# Reading a KaiB Binder, One Swap at a Time

The target is KaiB, a small protein of the cyanobacterial circadian clock, where it works alongside KaiA and KaiC. The binder is an antibody Fv, made of one heavy-chain and one light-chain variable domain.

Target sequence: MSQHHFKLYVMGCSARSSQVIDNLRRFCEEFMPSEYQLTIIDVLEDPKAAELDKILATPTLIKHQPPPVKRLVGDLTDQEQVSRMLDIAKSRVKQ

Starting design, heavy-chain and light-chain: VH: EVQLVQSGAEVKKPGASVKVSCKASGYTFNLNQISWVRQAPGQRLEWMGYIIQIEDEPKYNEKFTGRVTITRDTSASTAYMELSSLRSEDTAVYYCARNKNLTLGKPDLYFEYWGQGTLVTVSS VL: DIQMTQSPSSLSASVGDRVTITCRASQDISNYLNWYQQKPGKAPKLLLYYADKLASGVPSRFSGSGSGTDYTLTISSLQPEDFATYFCQQYRRVPVTFGGGTKVEIK

The predicted pose of the binder on its target:
Amino acid sequence: MSQHHFKLYVMGCSARSSQVIDNLRRFCEEFMPSEYQLTIIDVLEDPKAAELDKILATPTLIKHQPPPVKRLVGDLTDQEQVSRMLDIAKSRVKQ
Amino acid sequence: EVQLVQSGAEVKKPGASVKVSCKASGYTFNLNQISWVRQAPGQRLEWMGYIIQIEDEPKYNEKFTGRVTITRDTSASTAYMELSSLRSEDTAVYYCARNKNLTLGKPDLYFEYWGQGTLVTVSS
Amino acid sequence: DIQMTQSPSSLSASVGDRVTITCRASQDISNYLNWYQQKPGKAPKLLLYYADKLASGVPSRFSGSGSGTDYTLTISSLQPEDFATYFCQQYRRVPVTFGGGTKVEIK
Repeated sequence: MSQHHFKLYVMGCSARSSQVIDNLRRFCEEFMPSEYQLTIIDVLEDPKAAELDKILATPTLIKHQPPPVKRLVGDLTDQEQVSRMLDIAKSRVKQ
Repeated sequence: EVQLVQSGAEVKKPGASVKVSCKASGYTFNLNQISWVRQAPGQRLEWMGYIIQIEDEPKYNEKFTGRVTITRDTSASTAYMELSSLRSEDTAVYYCARNKNLTLGKPDLYFEYWGQGTLVTVSS
Repeated sequence: DIQMTQSPSSLSASVGDRVTITCRASQDISNYLNWYQQKPGKAPKLLLYYADKLASGVPSRFSGSGSGTDYTLTISSLQPEDFATYFCQQYRRVPVTFGGGTKVEIK
């Protein structure tokens, strides 16, 4: 399967965390429907994962697949910025 | 660290309903998905469905369609599974379980954390 | 639904033995395969995920291999605490489905 693999680091259960997760889910559904896996990591629950990925701020989005690995800090509200910063082309919709 | 604590054992008559609770402690329940899995005596495990915080609707195994309802109360960090129209074949231990991390898109349904199990006995 | 078939259904072995348990899926599951240990009266414990990745806190004597439809759990040197039933489970497609289990008895 050709998939985009993301990790999104958040801190705790908050309205901000919920909103950024929803922003990212909407981005993925718009740009790569059915072709993504998004893993949400709460740094409070898994600080070792955050240390290994060198997370210095939250939210942090990491695109692990496809290469190259790209990172973006922020609330992910601007889909065009997310697309550019992560080098993600919108999936070609046939019509 | 992360613990899933389920409500106590239940004895029910055929035709009744049962509602099992699963309270998460440690860190945030709201960012995780909860699956429900049951095991009848001497039988293999069966996945019943799951609920995810950010989705409005749970997903069910069609084997249980019309009888299972999975809900959540995010303010109490608790998930619920209700099974209606109970039959003797529904006698089983019911578990809540989740992955370490929430996964969206293609969910990673491998269960690192499990509740202690809730025995539901259906007898006349 | 993807059917999971385990073999053997039970086995007896001595402490120190190498134990191998197999799991076959009715269709390709592309390494989306987990292994669990379950002791009587207890919830399952995740041993391996994605066919060969060791879960947190699981001893290295447990290892996994396989691809496609055929997968193997290996215990390199059986310990007394390894008396249990072992299950495979696929997560390539919902509903996720479990194998029938392999009961390991220690002589």

Residues are numbered sequentially along each chain, not by an antibody scheme.

The site on KaiB has three parts. A strand running from Tyr36 to Asp42 offers its backbone and a mix of polar and greasy side chains. A helix beside it presents Ser18, Ile21, Asp22 and Arg25. Loops add Cys13 and an acidic pair, Glu45 and Asp46.

In the starting design, the heavy-chain makes all the main contacts. Its third loop (CDR-H3) lies along the strand: Leu102, Leu104 and Lys106 form backbone hydrogen bonds with Ile40, Leu38 and Tyr36, while Lys100 makes a salt bridge with Asp46. In CDR-H1, Tyr27 and Thr28 reach Leu44, Glu45, Cys13 and Asp42. In CDR-H2, Ile54 meets Ile21.

Everything here is computed, not measured: the structures are models, and each verdict on binding reflects how a structure prediction model scores that variant's interface. Each design is compared with the reference, meaning the best design so far.

## 1. Heavy-chain R98F

Arg98 sits near the start of CDR-H3. In the reference it has no steady contact with KaiB, though the acidic Glu45 and Asp46 belong to the same site. The swap trades a positive charge for a neutral aromatic ring. How would you characterise its impact on the bound state?

The bound state is predicted to be strongly destabilised, so the reference stays. Phe98 finds no steady contact either, but the salt bridge between the binder's Lys100 and the target's Asp46 disappears, while Thr28 gains a contact with Glu45. A likely reason is that removing a positive charge suits an acidic patch poorly.

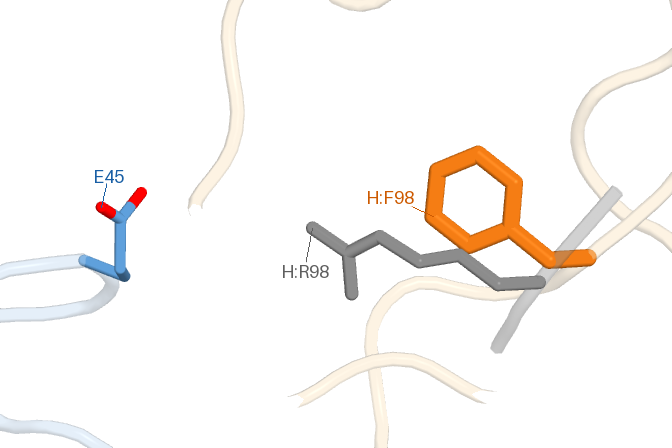
Close-up of heavy-chain R98F, with the old side chain in gray, the new one in orange and the target's Glu45 in blue. Dashes in these pictures mark polar contacts in a single prediction; the description keeps to bonds found in a majority of the models.

## 2. Heavy-chain Y27L

Tyr27, in CDR-H1, rests against the target's Leu44 and Glu45. Leucine is smaller and has neither a ring nor a hydroxyl. Is binding gained or reduced with Y27L?

Neither: it is predicted to be about unchanged, and the reference stays. Leu27 still touches Glu45 but no longer Leu44. This suggests that the Leu44 contact contributes little, and that the position doesn't depend on an aromatic side chain.

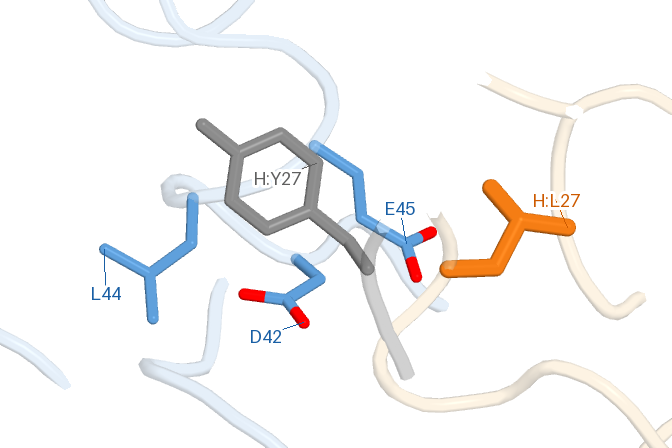
Close-up of heavy-chain Y27L with the target's Asp42, Leu44 and Glu45.

## 3. Heavy-chain Y27H/I54V

Two swaps arrive together. Tyr27 again starts against Leu44 and Glu45, and histidine replaces it. Ile54, in CDR-H2, touches the target's Ile21, and valine trims it slightly. Is the Y27H/I54V variant better, worse, or the same as the reference for binding the target?

About the same, by the model's estimate, so the reference is kept. His27 holds on to Glu45 and gives up Leu44, much as leucine does. Val54 has no steady contact with KaiB. Valine is still hydrophobic, which may be why the shorter side chain is tolerated, although a paired result can't rule out two small effects cancelling.

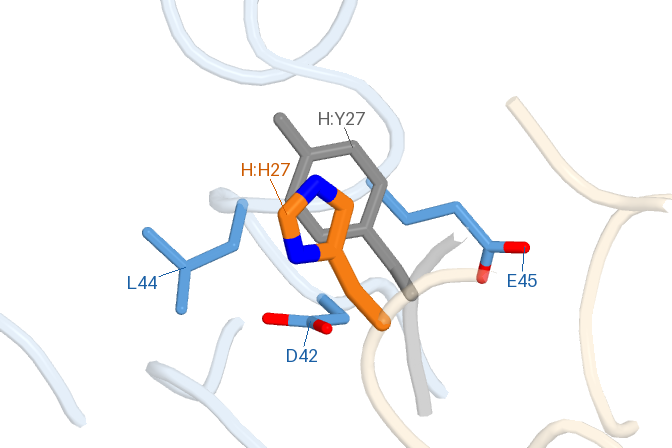
Close-up of heavy-chain Y27H with the target's Asp42, Leu44 and Glu45.

## 4. Heavy-chain N30L

Asn30 lies in CDR-H1 and has no steady contact with the target. The swap replaces a polar side chain with a greasy one of similar size. Which better describes the N30L variant: a stronger binder than the reference, or a weaker one?

A stronger binder, according to the prediction, and N30L is carried forward in the new reference. Leu30 now rests against the target's Cys13, and the neighbouring Leu31 gains a contact with the same residue. The probable reason is hydrophobic: leucine suits the area around Cys13 better than a polar amide does. As the only change, N30L can take the credit.

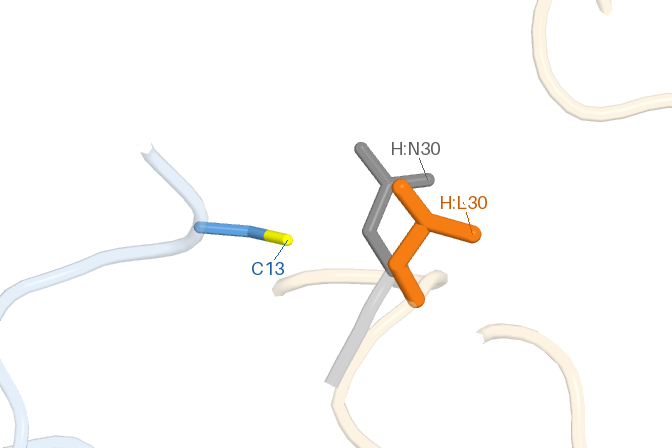
Close-up of heavy-chain N30L with the target's Cys13.

## 5. Heavy-chain K106N

Lys106 is in the later part of CDR-H3. Its backbone hydrogen-bonds with the backbone of the target's Tyr36 and also bonds to Gln37. Asparagine is shorter and uncharged. What would you expect K106N to do to the strength of binding, if anything?

Probably weaken it: the predicted loss is plain, and the reference stays. Yet Asn106 keeps both backbone hydrogen bonds. The changes are elsewhere, with Thr28 losing Cys13 and Ile54 gaining Ile21. The contacts don't explain the result; all that can be said is that lysine's length or charge may matter here.

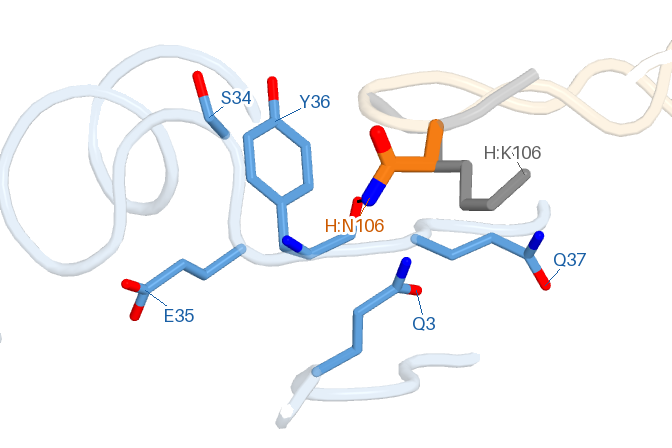
Close-up of heavy-chain K106N with the target's Gln3, Ser34, Glu35, Tyr36 and Gln37.

## 6. Heavy-chain G105V

Gly105 sits between Leu104 and Lys106, both of which pair with the target strand. It has no side chain and only grazes the target's Tyr36. Valine adds a branched, greasy group. Compare the G105V variant with the reference: which binds the target more tightly?

The reference does, by a large predicted margin, so it stays. The model can't place Val105 against KaiB with any confidence. Size is the likely problem: there may be no room for a side chain where this loop runs close to the target.

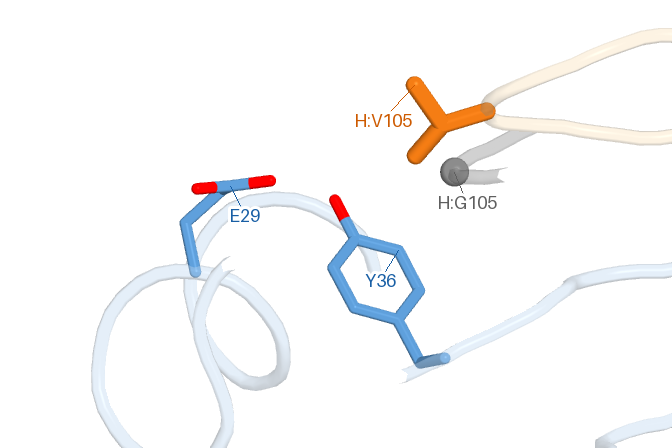
Close-up of heavy-chain G105V with the target's Glu29 and Tyr36.

## 7. Heavy-chain L102F/L104N

Both swaps fall in the stretch of CDR-H3 that runs along the target strand. Leu102 touches Ile40 and shares a backbone hydrogen bond with it; Leu104 does the same with Leu38. Phenylalanine enlarges the first side chain, and asparagine makes the second polar. What is the impact on the bound state?

It is predicted to be strongly destabilised, and the reference is unchanged. Neither new residue is placed confidently. A polar asparagine is a poor match for Leu38, and phenylalanine may be too bulky beside Ile40, but the two swaps came together and the blame can't be divided.

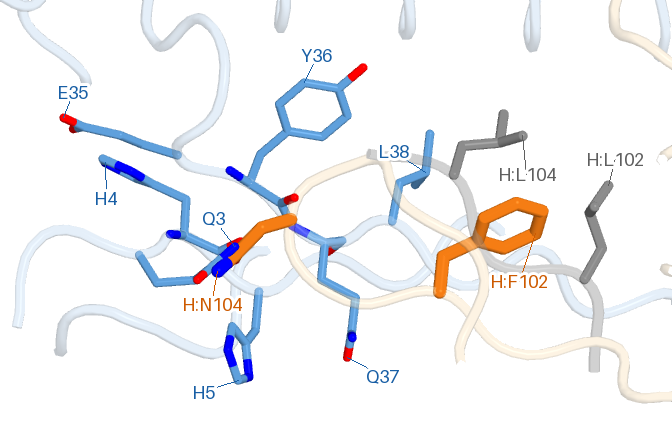
Close-up of heavy-chain L102F/L104N, the variant laid onto the earlier design's pose, with the target's Gln3, His4, His5, Glu35, Tyr36, Gln37 and Leu38.

## 8. Heavy-chain L102P

Here Leu102, with its contact and backbone hydrogen bond to the target's Ile40, is changed alone. Proline is still nonpolar, but its ring makes the backbone rigid. Is binding gained or reduced with L102P?

Reduced, the model predicts, though not as drastically as in the previous design; the reference stays. Pro102 keeps both interactions with Ile40. What goes is farther off: Leu31 loses Cys13, and Glu55 loses its salt bridge with the target's Arg25, while Ile54 gains Ile21. Proline's stiffness may disturb how the rest of the binder settles, but that is only an inference.

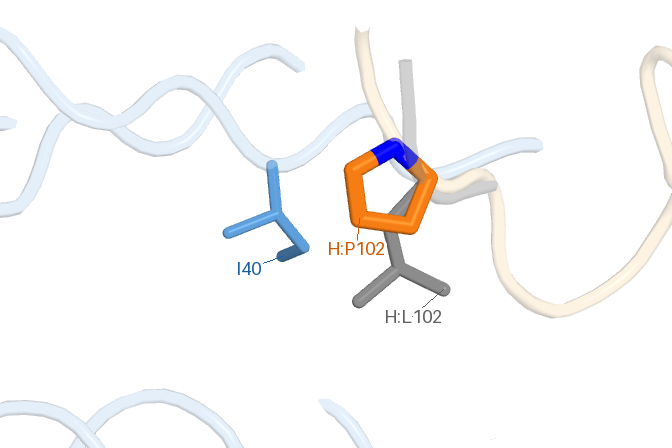
Close-up of heavy-chain L102P with the target's Ile40.

## 9. Heavy-chain Y27N/T103Y

Tyr27 now touches only Glu45 in the reference, and asparagine replaces it. Thr103, in the middle of CDR-H3, sits against the target's Thr39, and tyrosine replaces it with something much larger. Is this variant better, worse, or the same as the reference?

Much worse, on the model's reckoning, so the reference is retained. Neither Asn27 nor Tyr103 gets a reliable position. Position 27 accepted leucine without loss, so the bulk of Tyr103 against the strand is a reasonable suspect, but neither swap was tested alone.

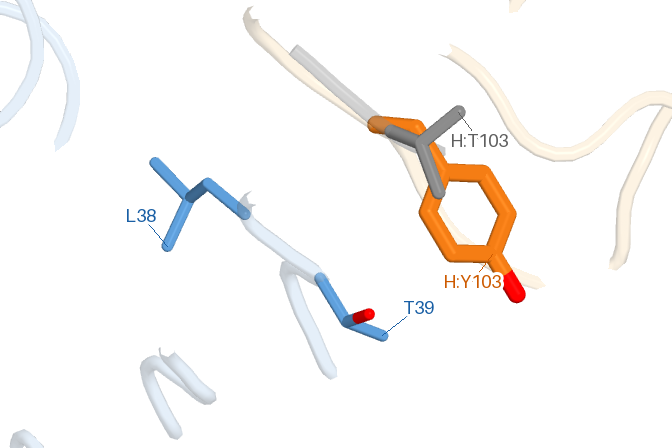
Close-up of heavy-chain T103Y with the target's Leu38 and Thr39.

## 10. Heavy-chain I54T

In the current reference, Ile54 of CDR-H2 touches the target's Ser18. Threonine is smaller and carries a hydroxyl. Is the I54T variant a stronger binder than the reference, or a weaker one?

A weaker one, and the predicted drop is large; the reference stays. The whole pose shifts. Thr54 makes only slight contact with Arg25, Thr28 loses both Cys13 and its hydrogen bond to Asp42, and Leu30 leaves Cys13. Phe29 does reach Ile21, without making up the difference. Threonine's polarity is the likely fault, since valine, similar in size but greasy, was tolerated in a paired design.

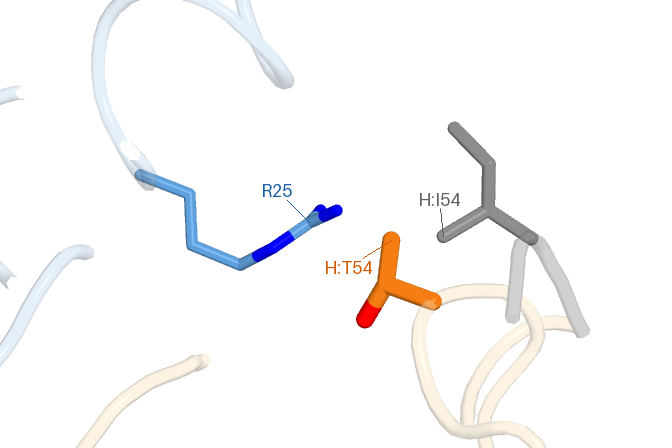
Close-up of heavy-chain I54T, the old binder laid onto the new pose, with the target's Arg25.

## 11. Heavy-chain G105L

Gly105, grazing the target's Tyr36, is swapped again, this time for leucine, which is larger and more flexible than valine. What would you expect G105L to do to the strength of binding?

Probably weaken it, and severely, if the prediction holds. The reference stays. As with valine, the new side chain has no dependable placement. Two greasy residues of different shape fare alike, which again points to lack of space.

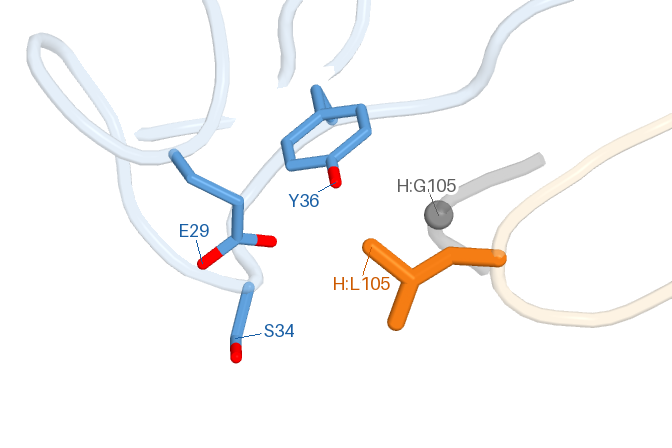
Close-up of heavy-chain G105L with the target's Glu29, Ser34 and Tyr36.

## 12. Heavy-chain I54T/E55Q

Ile54, touching Ser18, becomes threonine once more. Beside it, Glu55 contacts the target's Arg25 and forms a salt bridge with it; glutamine has nearly the same size but no charge. Which binds more tightly, this variant or the reference?

The reference does, in the model's view, by a plain margin, and it stays. Thr54 has no steady contact and Gln55 scarcely meets Arg25. Thr28 loses Cys13, and Leu31 loses both Cys13 and Asp42. A neutral glutamine can't form a salt bridge, but with threonine also present, the share due to E55Q is unknown.

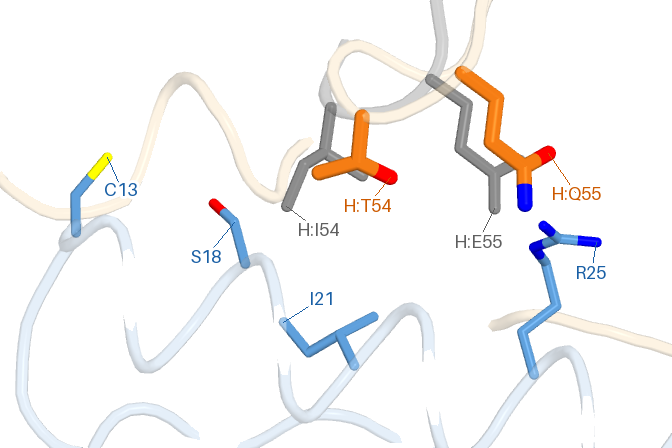
Close-up of heavy-chain I54T/E55Q with the target's Cys13, Ser18, Ile21 and Arg25.

## 13. Heavy-chain G105R/K106I

Gly105 grazes Tyr36, and Lys106 makes its backbone hydrogen bonds to Tyr36 and Gln37. Arginine brings length and charge to the first position; isoleucine removes the charge from the second. How would you characterise the impact on the bound state?

The bound state is predicted to be strongly destabilised, leaving the reference in place. Arg105 actually gains contacts with Ser34 and Tyr36, including a side-chain hydrogen bond to the backbone of Ser34. Ile106 keeps the bond to Gln37 but loses the one to Tyr36. Crowding at position 105 would fit all three replacements seen there, though K106I may share the blame.

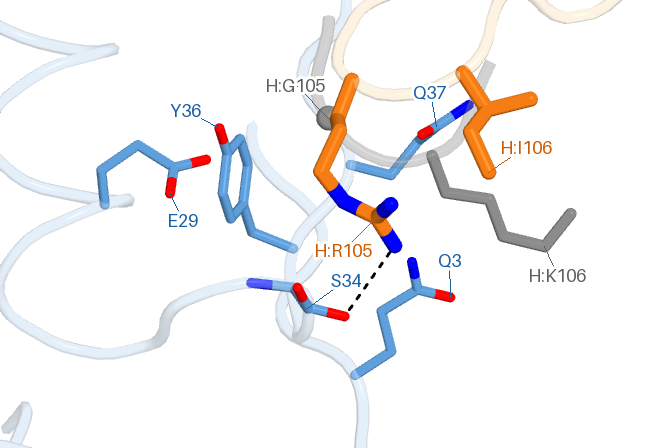
Close-up of heavy-chain G105R/K106I with the target's Gln3, Glu29, Ser34, Tyr36 and Gln37.

## 14. Heavy-chain E55F/K100R

Glu55 holds its salt bridge with the target's Arg25, and phenylalanine would give that up for an aromatic ring. Lys100, in CDR-H3, has no steady contact in this reference; arginine keeps its positive charge. Is binding gained or reduced with E55F/K100R?

Gained, by prediction, and both swaps pass into the new reference. Phe55 lies against Asp22 and Arg25, Ile54 now reaches Ile21, and Arg100 comes lightly into contact with Glu45 and Asp46. An aromatic ring can sit well against an arginine, which may repay the lost salt bridge. The two swaps were never separated, so neither earns the credit alone.

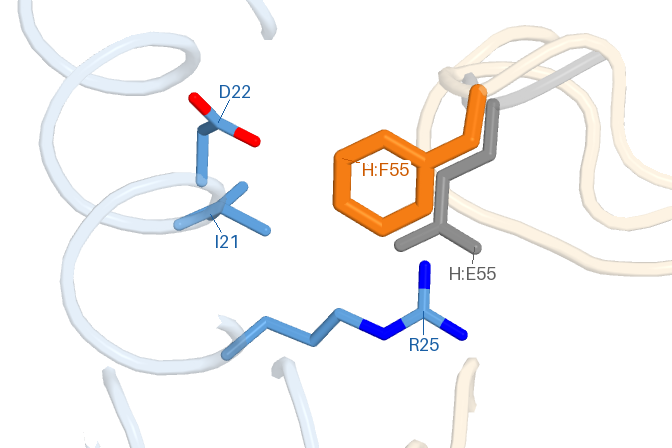
Close-up of heavy-chain E55F with the target's Ile21, Asp22 and Arg25.

## 15. Heavy-chain N101W

Asn101, in CDR-H3, touches the target's Thr39. Tryptophan is far larger and aromatic. Is the N101W variant better, worse, or the same as the reference?

About the same, the model suggests, so the reference stands. Trp101 keeps Thr39 and adds Ile41 and Asp46, with a hydrogen bond to Asp46. Those extra contacts bring no predicted gain, and the contacts alone don't show what offsets them.

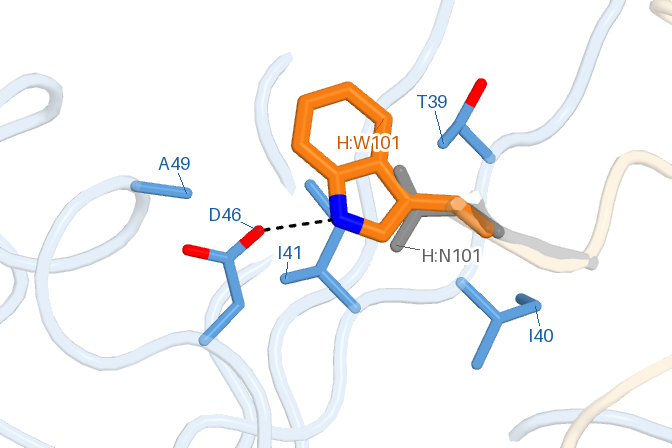
Close-up of heavy-chain N101W with the target's Thr39, Ile40, Ile41, Asp46 and Ala49.

## The best design

The best design overall is the starting antibody with heavy-chain N30L, E55F and K100R. It is predicted to bind far better than the start, with a confidently modelled interface. In it, Glu57 forms a salt bridge with the target's Arg25, and Arg98 forms one with Glu45.

Final design, heavy-chain and light-chain: VH: EVQLVQSGAEVKKPGASVKVSCKASGYTFLLNQISWVRQAPGQRLEWMGYIIQIFDEPKYNEKFTGRVTITRDTSASTAYMELSSLRSEDTAVYYCARNRNLTLGKPDLYFEYWGQGTLVTVSS VL: DIQMTQSPSSLSASVGDRVTITCRASQDISNYLNWYQQKPGKAPKLLLYYADKLASGVPSRFSGSGSGTDYTLTISSLQPEDFATYFCQQYRRVPVTFGGGTKVEIK

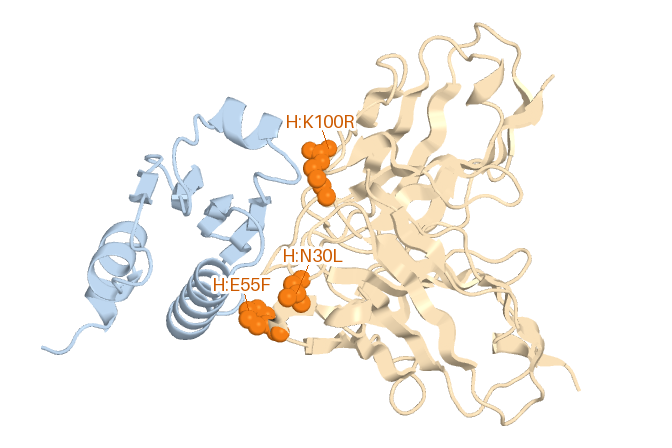
The whole final complex, with the target in pale blue, the binder in pale orange and the side chains that differ from the start as orange spheres.

## What this target wants from a binder

The predictions favor a heavy-chain whose CDR-H3 follows the KaiB strand closely. Leucines at 102 and 104 suit Ile40 and Leu38; proline at 102 costs binding, and the phenylalanine and asparagine pair costs far more. Position 105 should stay glycine, since valine, leucine and, in a paired design, arginine all do badly. Lysine is preferred at 106, although the contacts don't show why. Threonine at 103 looks sensible, with tyrosine suspect but untested alone.

Around Cys13, the predictions favor a greasy side chain at 30. Position 54 also wants a hydrophobic residue: isoleucine works, valine is tolerated alongside Y27H, and threonine fails in both designs that carry it. At 55, phenylalanine against Asp22 and Arg25 looks promising, but only together with arginine at 100.

Near Glu45 and Asp46, positive charge is the safer choice, and arginine at 98 is best left alone. Positions 27 and 101 are more forgiving, so changes there may matter little. Above all, avoid bulk at 105 and polar side chains where the binder meets greasy ones, and don't assume that more contacts mean tighter predicted binding.